Side-chain swaps in a minibinder against an Actinomycetes nucleotidyltransferase domain-containing protein

The target was a nucleotidyltransferase domain-containing protein from Actinomycetes.

Target sequence: MQASGFAEWPDYRIDVRRIRNLVRVSHDDRHLAETTASLLVAEQDHGIVFYIPVADVRFDLLTLDEQLTSRCPFKGRARYWRPHDSAEPIAWEYTDPYPEVALIRDHIGFYQDRVRLEVGVATPAVSGVRQRAEAGSTPRAAE

Starting binder sequence: RTMQERFKELFFAIVEALDRNDPAAAKRATEEMKALFQEFRRAAGLEPYKGKNFDFKFKGERQ

Modelled complex:
Amino acid sequence: MQASGFAEWPDYRIDVRRIRNLVRVSHDDRHLAETTASLLVAEQDHGIVFYIPVADVRFDLLTLDEQLTSRCPFKGRARYWRPHDSAEPIAWEYTDPYPEVALIRDHIGFYQDRVRLEVGVATPAVSGVRQRAEAGSTPRAAE
Amino acid sequence: RTMQERFKELFFAIVEALDRNDPAAAKRATEEMKALFQEFRRAAGLEPYKGKNFDFKFKGERQ
Repeated sequence: MQASGFAEWPDYRIDVRRIRNLVRVSHDDRHLAETTASLLVAEQDHGIVFYIPVADVRFDLLTLDEQLTSRCPFKGRARYWRPHDSAEPIAWEYTDPYPEVALIRDHIGFYQDRVRLEVGVATPAVSGVRQRAEAGSTPRAAE
Repeated sequence: RTMQERFKELFFAIVEALDRNDPAAAKRATEEMKALFQEFRRAAGLEPYKGKNFDFKFKGERQ
């Protein structure tokens, strides 16, 4: 009973790519995050989310809601972050994602209707080679 | 093409447009993906997508 949802839905699409565009997140005119290393994640039933590396997030402006958790059958267990003076969560974190989407570990998703998220220009590629971001695979992917 | 293959093609179109700093192309591919997302839901007998995961801004948008 501990299998991920991919066992039942092997064709469920979660596509993940690290991008080098400048991404900025603000809430109530405060900058919460800025990164050039976000993960662009497109998920079949959830649309498009930019996941921000935890190192690039101002956690001093956020409170972990330790009483609120959830479980996604494809991404694992989530915990939630809210502004200090609000009961409304504005961000989530999958701390132990399933192997199919392991790249989202140590990244923060923001509710894009509750924050201002802007996607800017791509910074120059430092390594000269695009980072290989592996999406959760569909095990049935014979050819 | 399956819907999954079309979804993946649009995803890479967005990634490539962002990589080359073409926000207009990124916006167009995103709108196509949103439309495809609604098509998936209709084919599965689900209500239209009402979520806000497409609520973000590309700098340089002209709409």

All structures and binding effects described here were predicted by computation, and none was measured in an experiment.

The first round made the swap L18R in the binder's first helix, where the backbone of Leu18 hydrogen-bonded to target Asn21. For binding to the target, L18R was predicted to be severely detrimental. The variant could not be placed reliably, but a long, charged side chain probably suited the nearby hydrophobic surface poorly.

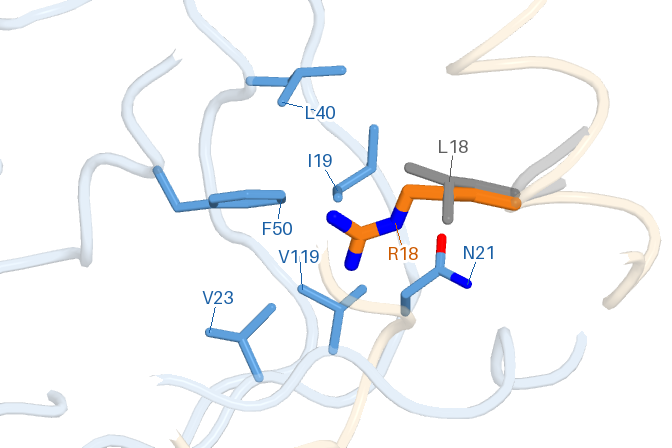
Binder swap L18R near target Ile19, Asn21, Leu40 and Val119, with the old side chain in gray, the new one in orange and target residues in blue. These views use one predicted model apiece and draw its polar contacts as dashes; the text counts only contacts that most of the models share.

The second round tried L18H at the same position beside target Asn21. The variant's modelled affinity, compared with that of the starting design, was far lower. Again no dependable complex emerged. Histidine is mostly uncharged, so polar bulk alone may have been enough to disturb this site.

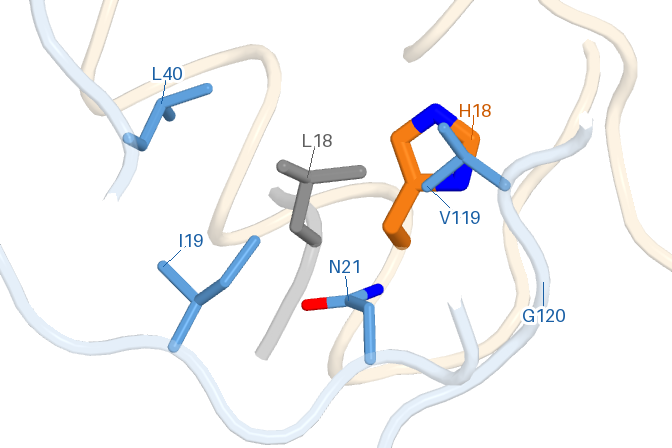
Binder swap L18H near target Ile19, Asn21, Leu40 and Val119.

The third round combined K8Q/F12D. Binder Lys8 lay near the similarly charged target Arg13, and Phe12 rested against target Arg17. With both swaps, binding was expected to stay level with the starting design. Gln8 hydrogen-bonded to Arg13 and Asp12 formed a salt bridge with Arg17, but these bonds may only have repaid the cost of lost packing and displaced water.

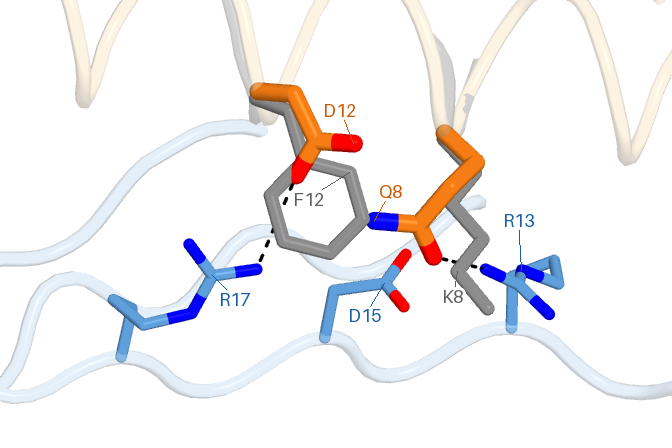
Binder swaps K8Q/F12D near target Arg13, Asp15 and Arg17.

In the fourth round, F11V/P23F changed both helices. Binder Phe11 covered target Asp15, Val16, Arg17, Leu40 and Ala42, whereas Pro23 had no lasting contact. With this pair included, the binder was predicted to outbind the starting design, and it became the best design so far. Val11 touched only Asp15, while Phe23 lay against target Gly120 and Val121, and binder Val15 and Leu18 reached target Ile19 and Val119, respectively. The new aromatic contact, a resettling of the first helix, or both could have been responsible.

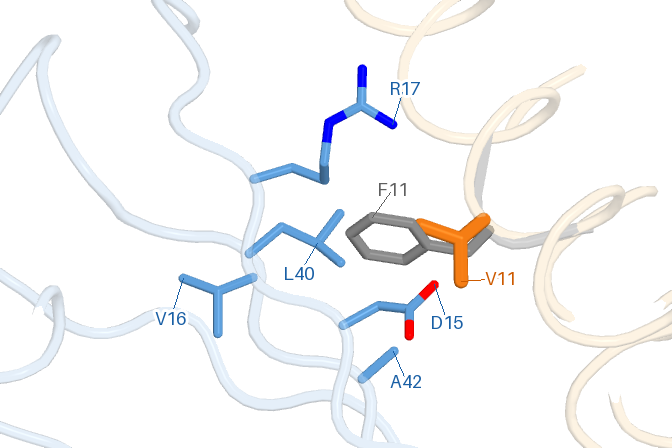
Binder swap F11V near target Asp15, Arg17, Leu40 and Ala42.

The fifth round added F12D/R41H. Binder Phe12 now only grazed target Arg17, and Arg41, in the second helix, hydrogen-bonded to the backbone of target Asp45. When the pair was introduced, predicted binding improved, and both swaps were carried forward. Asp12 formed a salt bridge with Arg17, and binder His41 and Phe40 settled against Asp45. Trading an underused ring for a complementary charge may have helped, although neither swap was tested alone and the same bridge had accompanied no gain in the third round.

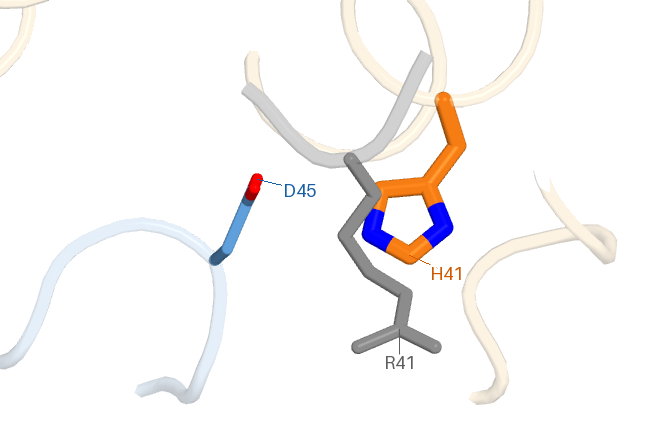
Binder swap R41H near target Asp45.

The sixth round tested L18V/K57M. Binder Leu18 contacted target Asn21 and Val119, while Lys57, in the C-terminal loop, paired its backbone with that of target Leu117 and Val119. For computed binding, the combination was neutral. Val18 exchanged packing against Val119 for packing against Asn21, and both positions kept their backbone hydrogen bonds, which probably explained the tolerance.

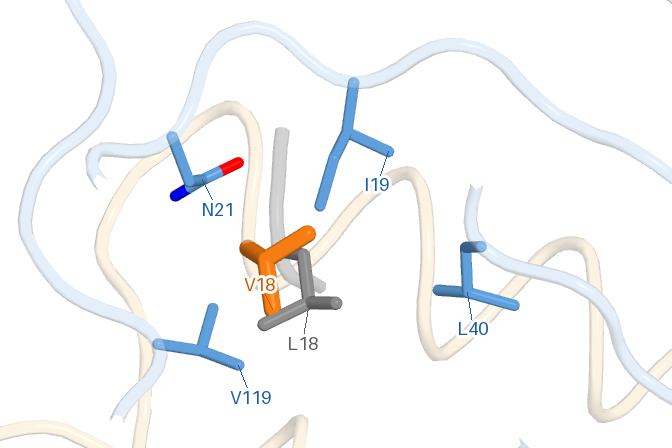
Binder swap L18V near target Ile19, Asn21, Leu40 and Val119.

In the seventh round, M3N replaced a methionine early in the first helix that touched target Gln44. The variant's predicted affinity seemed about the same as that of the best design so far. Asn3 made no persistent contact, but binder Gln4 gained hydrogen bonds to target Asp11 and Arg13. The methionine contact was presumably minor or compensated.

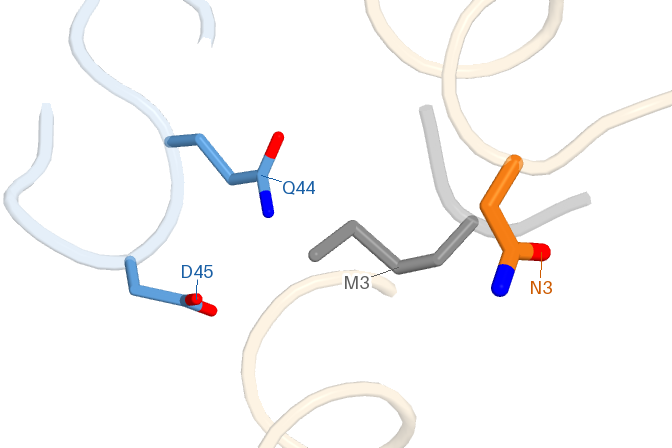
Binder swap M3N near target Gln44 and Asp45.

The eighth round introduced Q4R where binder Gln4 leaned on target Arg13. Binding was expected to remain level with the best design so far. Arg4 formed a salt bridge with target Asp11 and hydrogen-bonded to its backbone, but also brought positive charge close to Arg13, so attraction and repulsion may have cancelled.

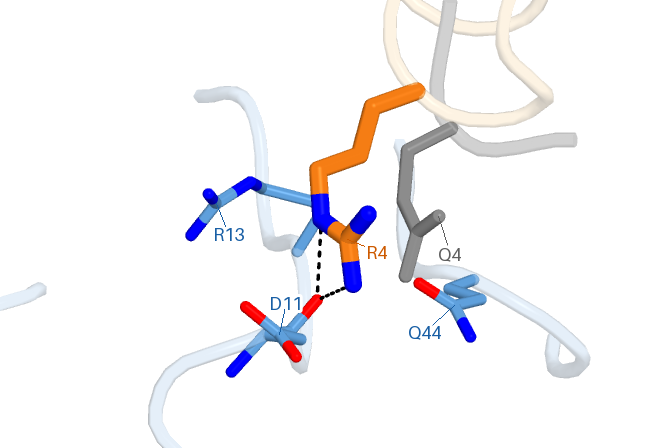
Binder swap Q4R near target Asp11, Arg13 and Gln44.

The ninth round, V11T, altered a valine that by then touched target Asp15, Arg17 and Ala42. With this swap, the binder was predicted to track the best design so far closely. Thr11 retained only Ala42, while binder Gln4 and Lys8 picked up contacts nearby. Threonine's similar size and branching probably made it an acceptable substitute.

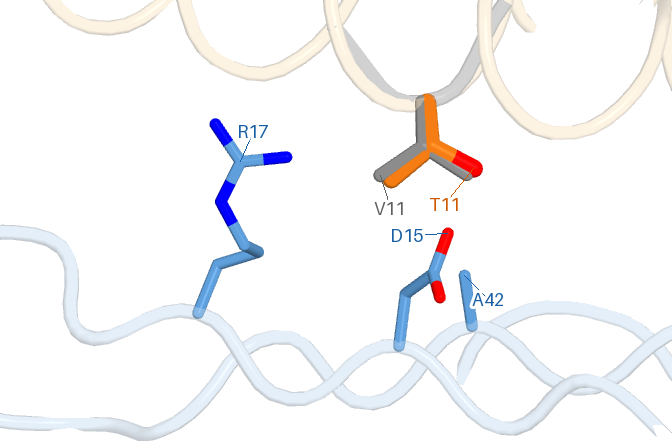
Binder swap V11T near target Asp15, Arg17 and Ala42.

The tenth round applied K57I to the lysine whose backbone paired with target Leu117 and Val119. When it was introduced, modelled binding held steady. Ile57 preserved the pairing and added a contact with target Arg116, suggesting that the main chain did most of the work here.

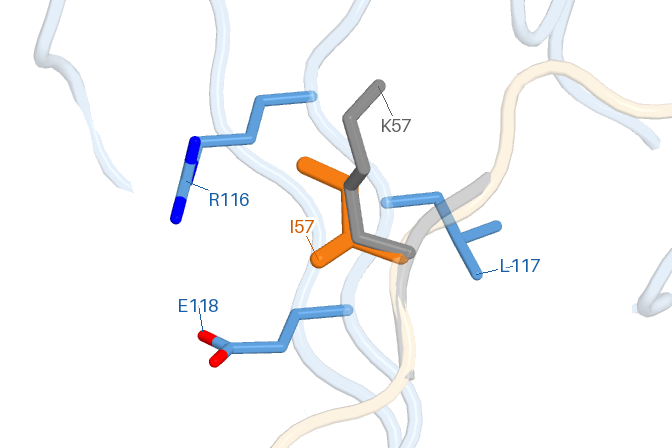
Binder swap K57I near target Arg116, Leu117 and Glu118.

The eleventh round, M33Y/K57I, joined that swap to one in the second helix, where binder Met33 touched target Ile48. The predicted effect on binding was neutral. Tyr33 hydrogen-bonded to target Arg13 and met Ala42 and Ile48, and Ile57 touched target Arg116 and Glu118. However, binder Phe7 lost target Ala42, Glu43 and Gln44, so the tyrosine may have gained its contacts at that ring's expense.

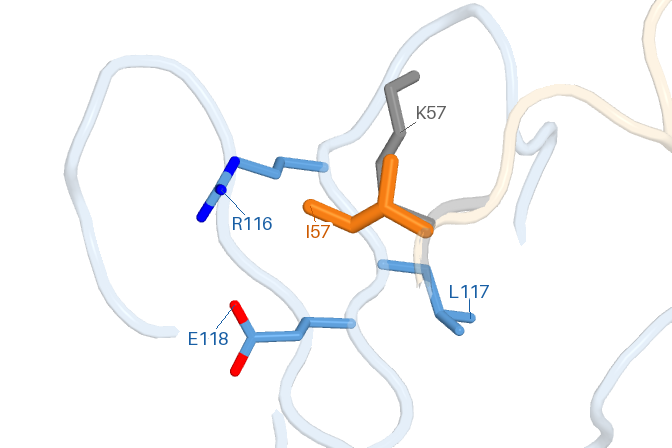
Binder swap K57I, from the M33Y/K57I pair, near target Arg116, Leu117 and Glu118.

The twelfth round paired I14K/K57G. Binder Ile14, in the first helix, lightly brushed target Leu40 and Ile48, and Lys57 lay along the target strand at Leu117 and Val119. Computed affinity was far lower than that of the best design so far, and no trustworthy arrangement was obtained. Lysine may have put a charge in a hydrophobic space, and glycine may have loosened the pairing, but this round could not separate the two.

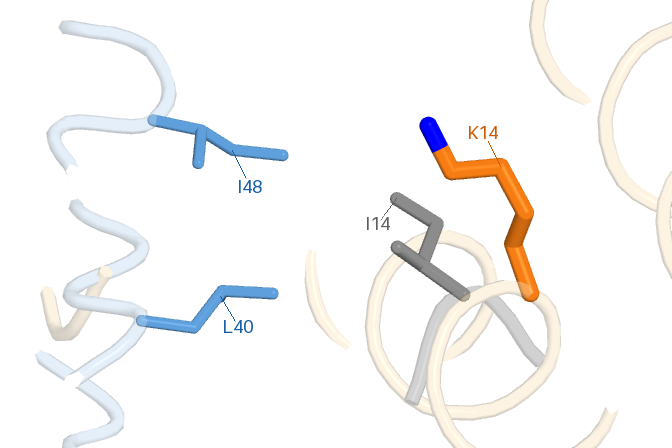
Binder swap I14K near target Leu40 and Ile48.

In the thirteenth round, L18E/F56W changed binder Leu18, beside target Asn21 and Val119, and the loop residue Phe56, nestled among target Ile48, Phe50, Gln112 and Leu117. Binding was expected to decrease sharply relative to the best design so far. The new contacts could not be assigned with confidence. A buried carboxylate, an oversized ring, or both were plausible causes.

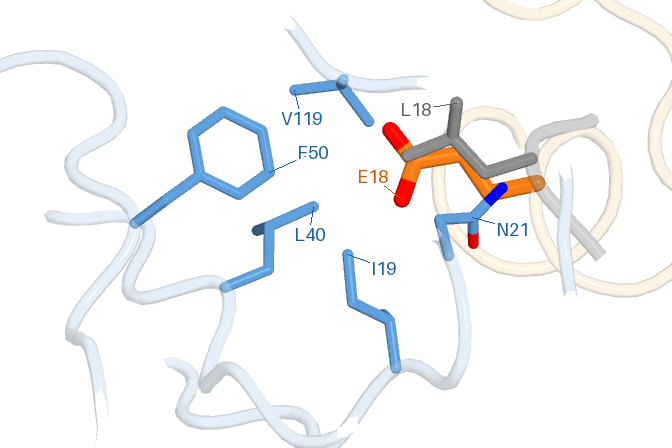
Binder swap L18E near target Ile19, Asn21, Leu40, Phe50 and Val119.

The fourteenth round, L18T/K57L, revisited the binder residues whose backbones bonded to target Asn21 and to target Leu117 and Val119. With these swaps included, predicted binding closely matched the best design so far. Those bonds survived, Thr18 rested against Asn21, and Leu57 reached target Arg116. Position 18 apparently accepted some polarity in a small, uncharged side chain.

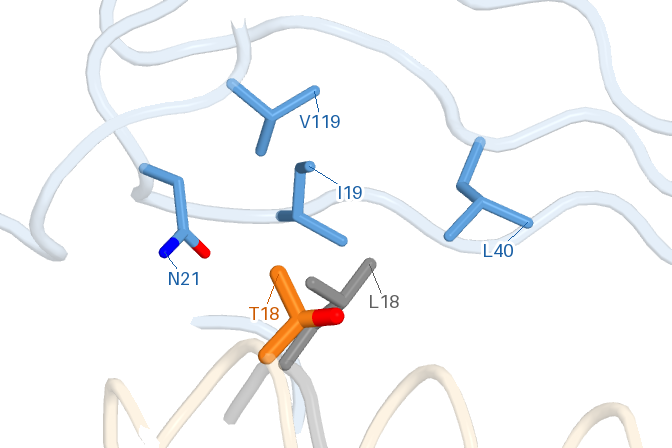
Binder swap L18T near target Ile19, Asn21, Leu40 and Val119.

The fifteenth round placed N53H/F56Y in the loop. Binder Asn53 hydrogen-bonded to the backbones of target His46 and Ile48 and touched Gly47 and Val49, while Phe56 contacted target Ile48, Phe50, Gln112 and Leu117. When the pair was introduced, predicted binding declined. His53 still bonded to His46, though no longer to its backbone, and Tyr56 lost Gln112 and Leu117. Either the altered bond or a poorly accommodated hydroxyl could have weakened the loop's fit.

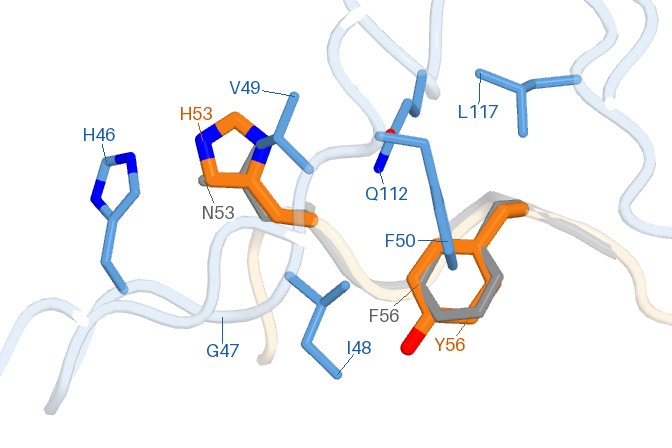
Binder swaps N53H/F56Y near target His46, Ile48, Phe50, Gln112 and Leu117.

The sixteenth round tested M33W/F54T, where binder Met33 touched target Ile48 and Phe54 covered target Gly47. For modelled binding, the pair was strongly detrimental. Trp33 spread across target Ala42, Glu43, Gly47 and Ile48, Thr54 had no stable contact, and binder Phe7 lost target Arg13, Ala42 and Glu43. The tryptophan may have crowded out Phe7 while the loop lost a useful ring.

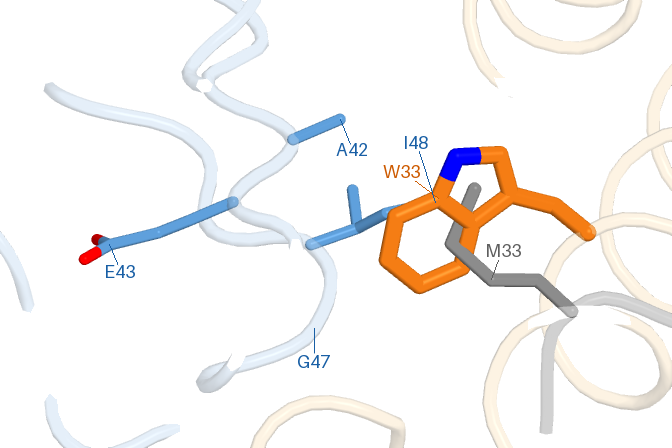
Binder swap M33W near target Ala42, Glu43, Gly47 and Ile48.

In the seventeenth round, D19R/F54R replaced binder Asp19, which made a salt bridge and a backbone hydrogen bond with target Arg20, and Phe54, which lay over target Gly47. Predicted affinity was lower than that of the best design so far. Arg19 merely skimmed target Asn21 and Ala122, as Arg54 did target Ile48 and Gln112. Charge reversal and lost aromatic packing were both credible explanations.

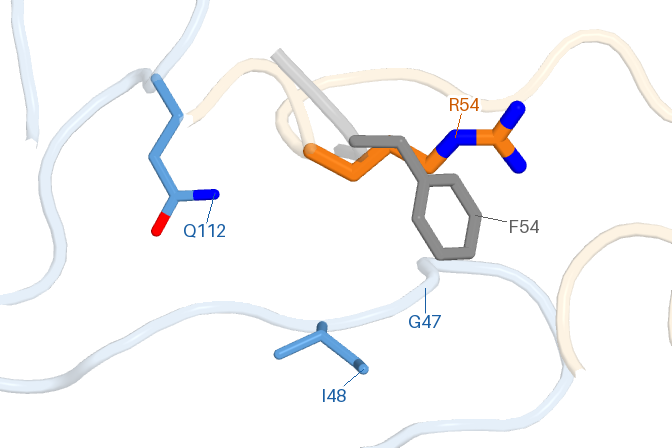
Binder swap F54R near target Gly47, Ile48 and Gln112.

The eighteenth round made I14K alone, at the isoleucine in light contact with target Leu40 and Ile48. Binding was expected to fall far below that of the best design so far, and the complex could not be modelled reliably. This swap was therefore sufficient for a loss like that in the twelfth round, probably because it forced a charge against nonpolar side chains.

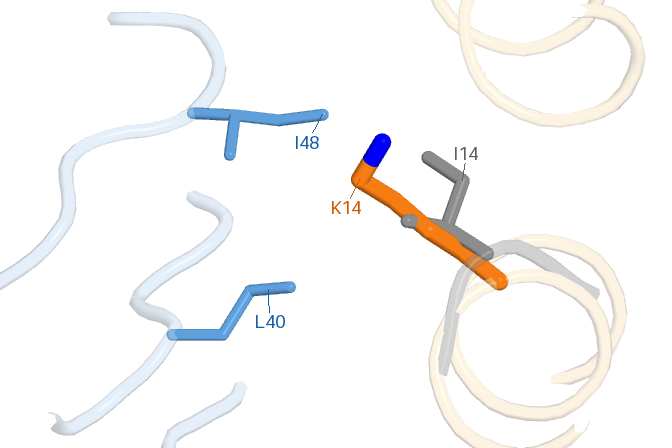
Binder swap I14K, made alone, near target Leu40 and Ile48.

The nineteenth round introduced F37V in the second helix, where binder Phe37 lay against target Gln44 and Asp45. With this swap included, the binder was predicted to outbind the best design so far, and the swap was kept. Val37 held both contacts, binder Phe40 shifted from Asp45 to Gln44, and His41 gained a hydrogen bond to the Asp45 backbone. The smaller side chain probably let the helix sit better against this target loop.

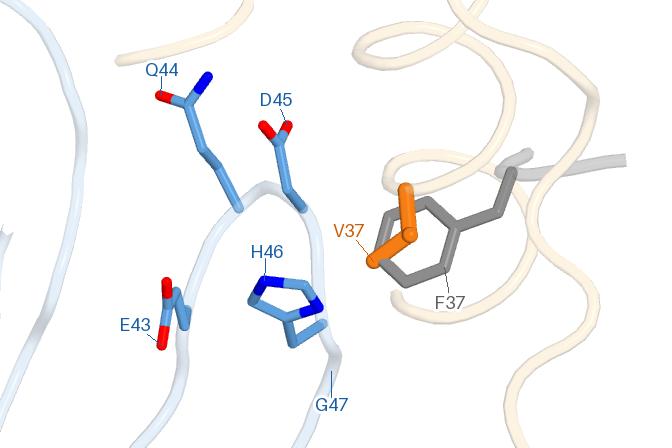
Binder swap F37V near target Glu43, Gln44, Asp45 and His46.

The best design overall carried F11V/F12D/P23F/F37V/R41H. It was predicted to bind far better than the starting design, with a confidently modelled interface.

Final binder sequence: RTMQERFKELVDAIVEALDRNDFAAAKRATEEMKALVQEFHRAAGLEPYKGKNFDFKFKGERQ

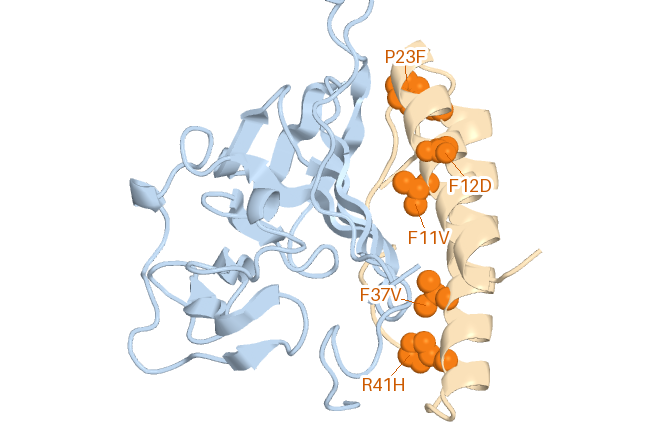
The whole final complex, with the target in pale blue, the binder in pale orange and side chains that differ from the start as orange spheres.

Taken together, the predictions favored a first helix with Phe7 lying across target Arg13 and Ala42 to Gln44, and acidic residues at binder positions 12 and 19 facing target Arg17 and Arg20. Valine or threonine served at binder position 11, isoleucine at 14, and leucine, valine or threonine at 18. In the second helix, they favored a compact valine at 37 against target Gln44 and Asp45, along with Phe23 over target Gly120 and Val121 and His41 beside Asp45, although those two arrived only within pairs of swaps. The binder's loop fared best with Asn53 bonded to the target backbone, phenylalanines at 54 and 56 around target Ile48, and the backbone of residues 57 and 59 paired with the target strand at Leu117 and Val119.

Binder positions 3, 4 and 57 tolerated other side chains without predicted gain. The clearest things to avoid were lysine at 14 and arginine or histidine at 18. On the weaker evidence of paired swaps, the predictions also disfavored glutamate at 18, charge reversal at 19, tryptophan at 33 and the replacements tried at 53, 54 and 56.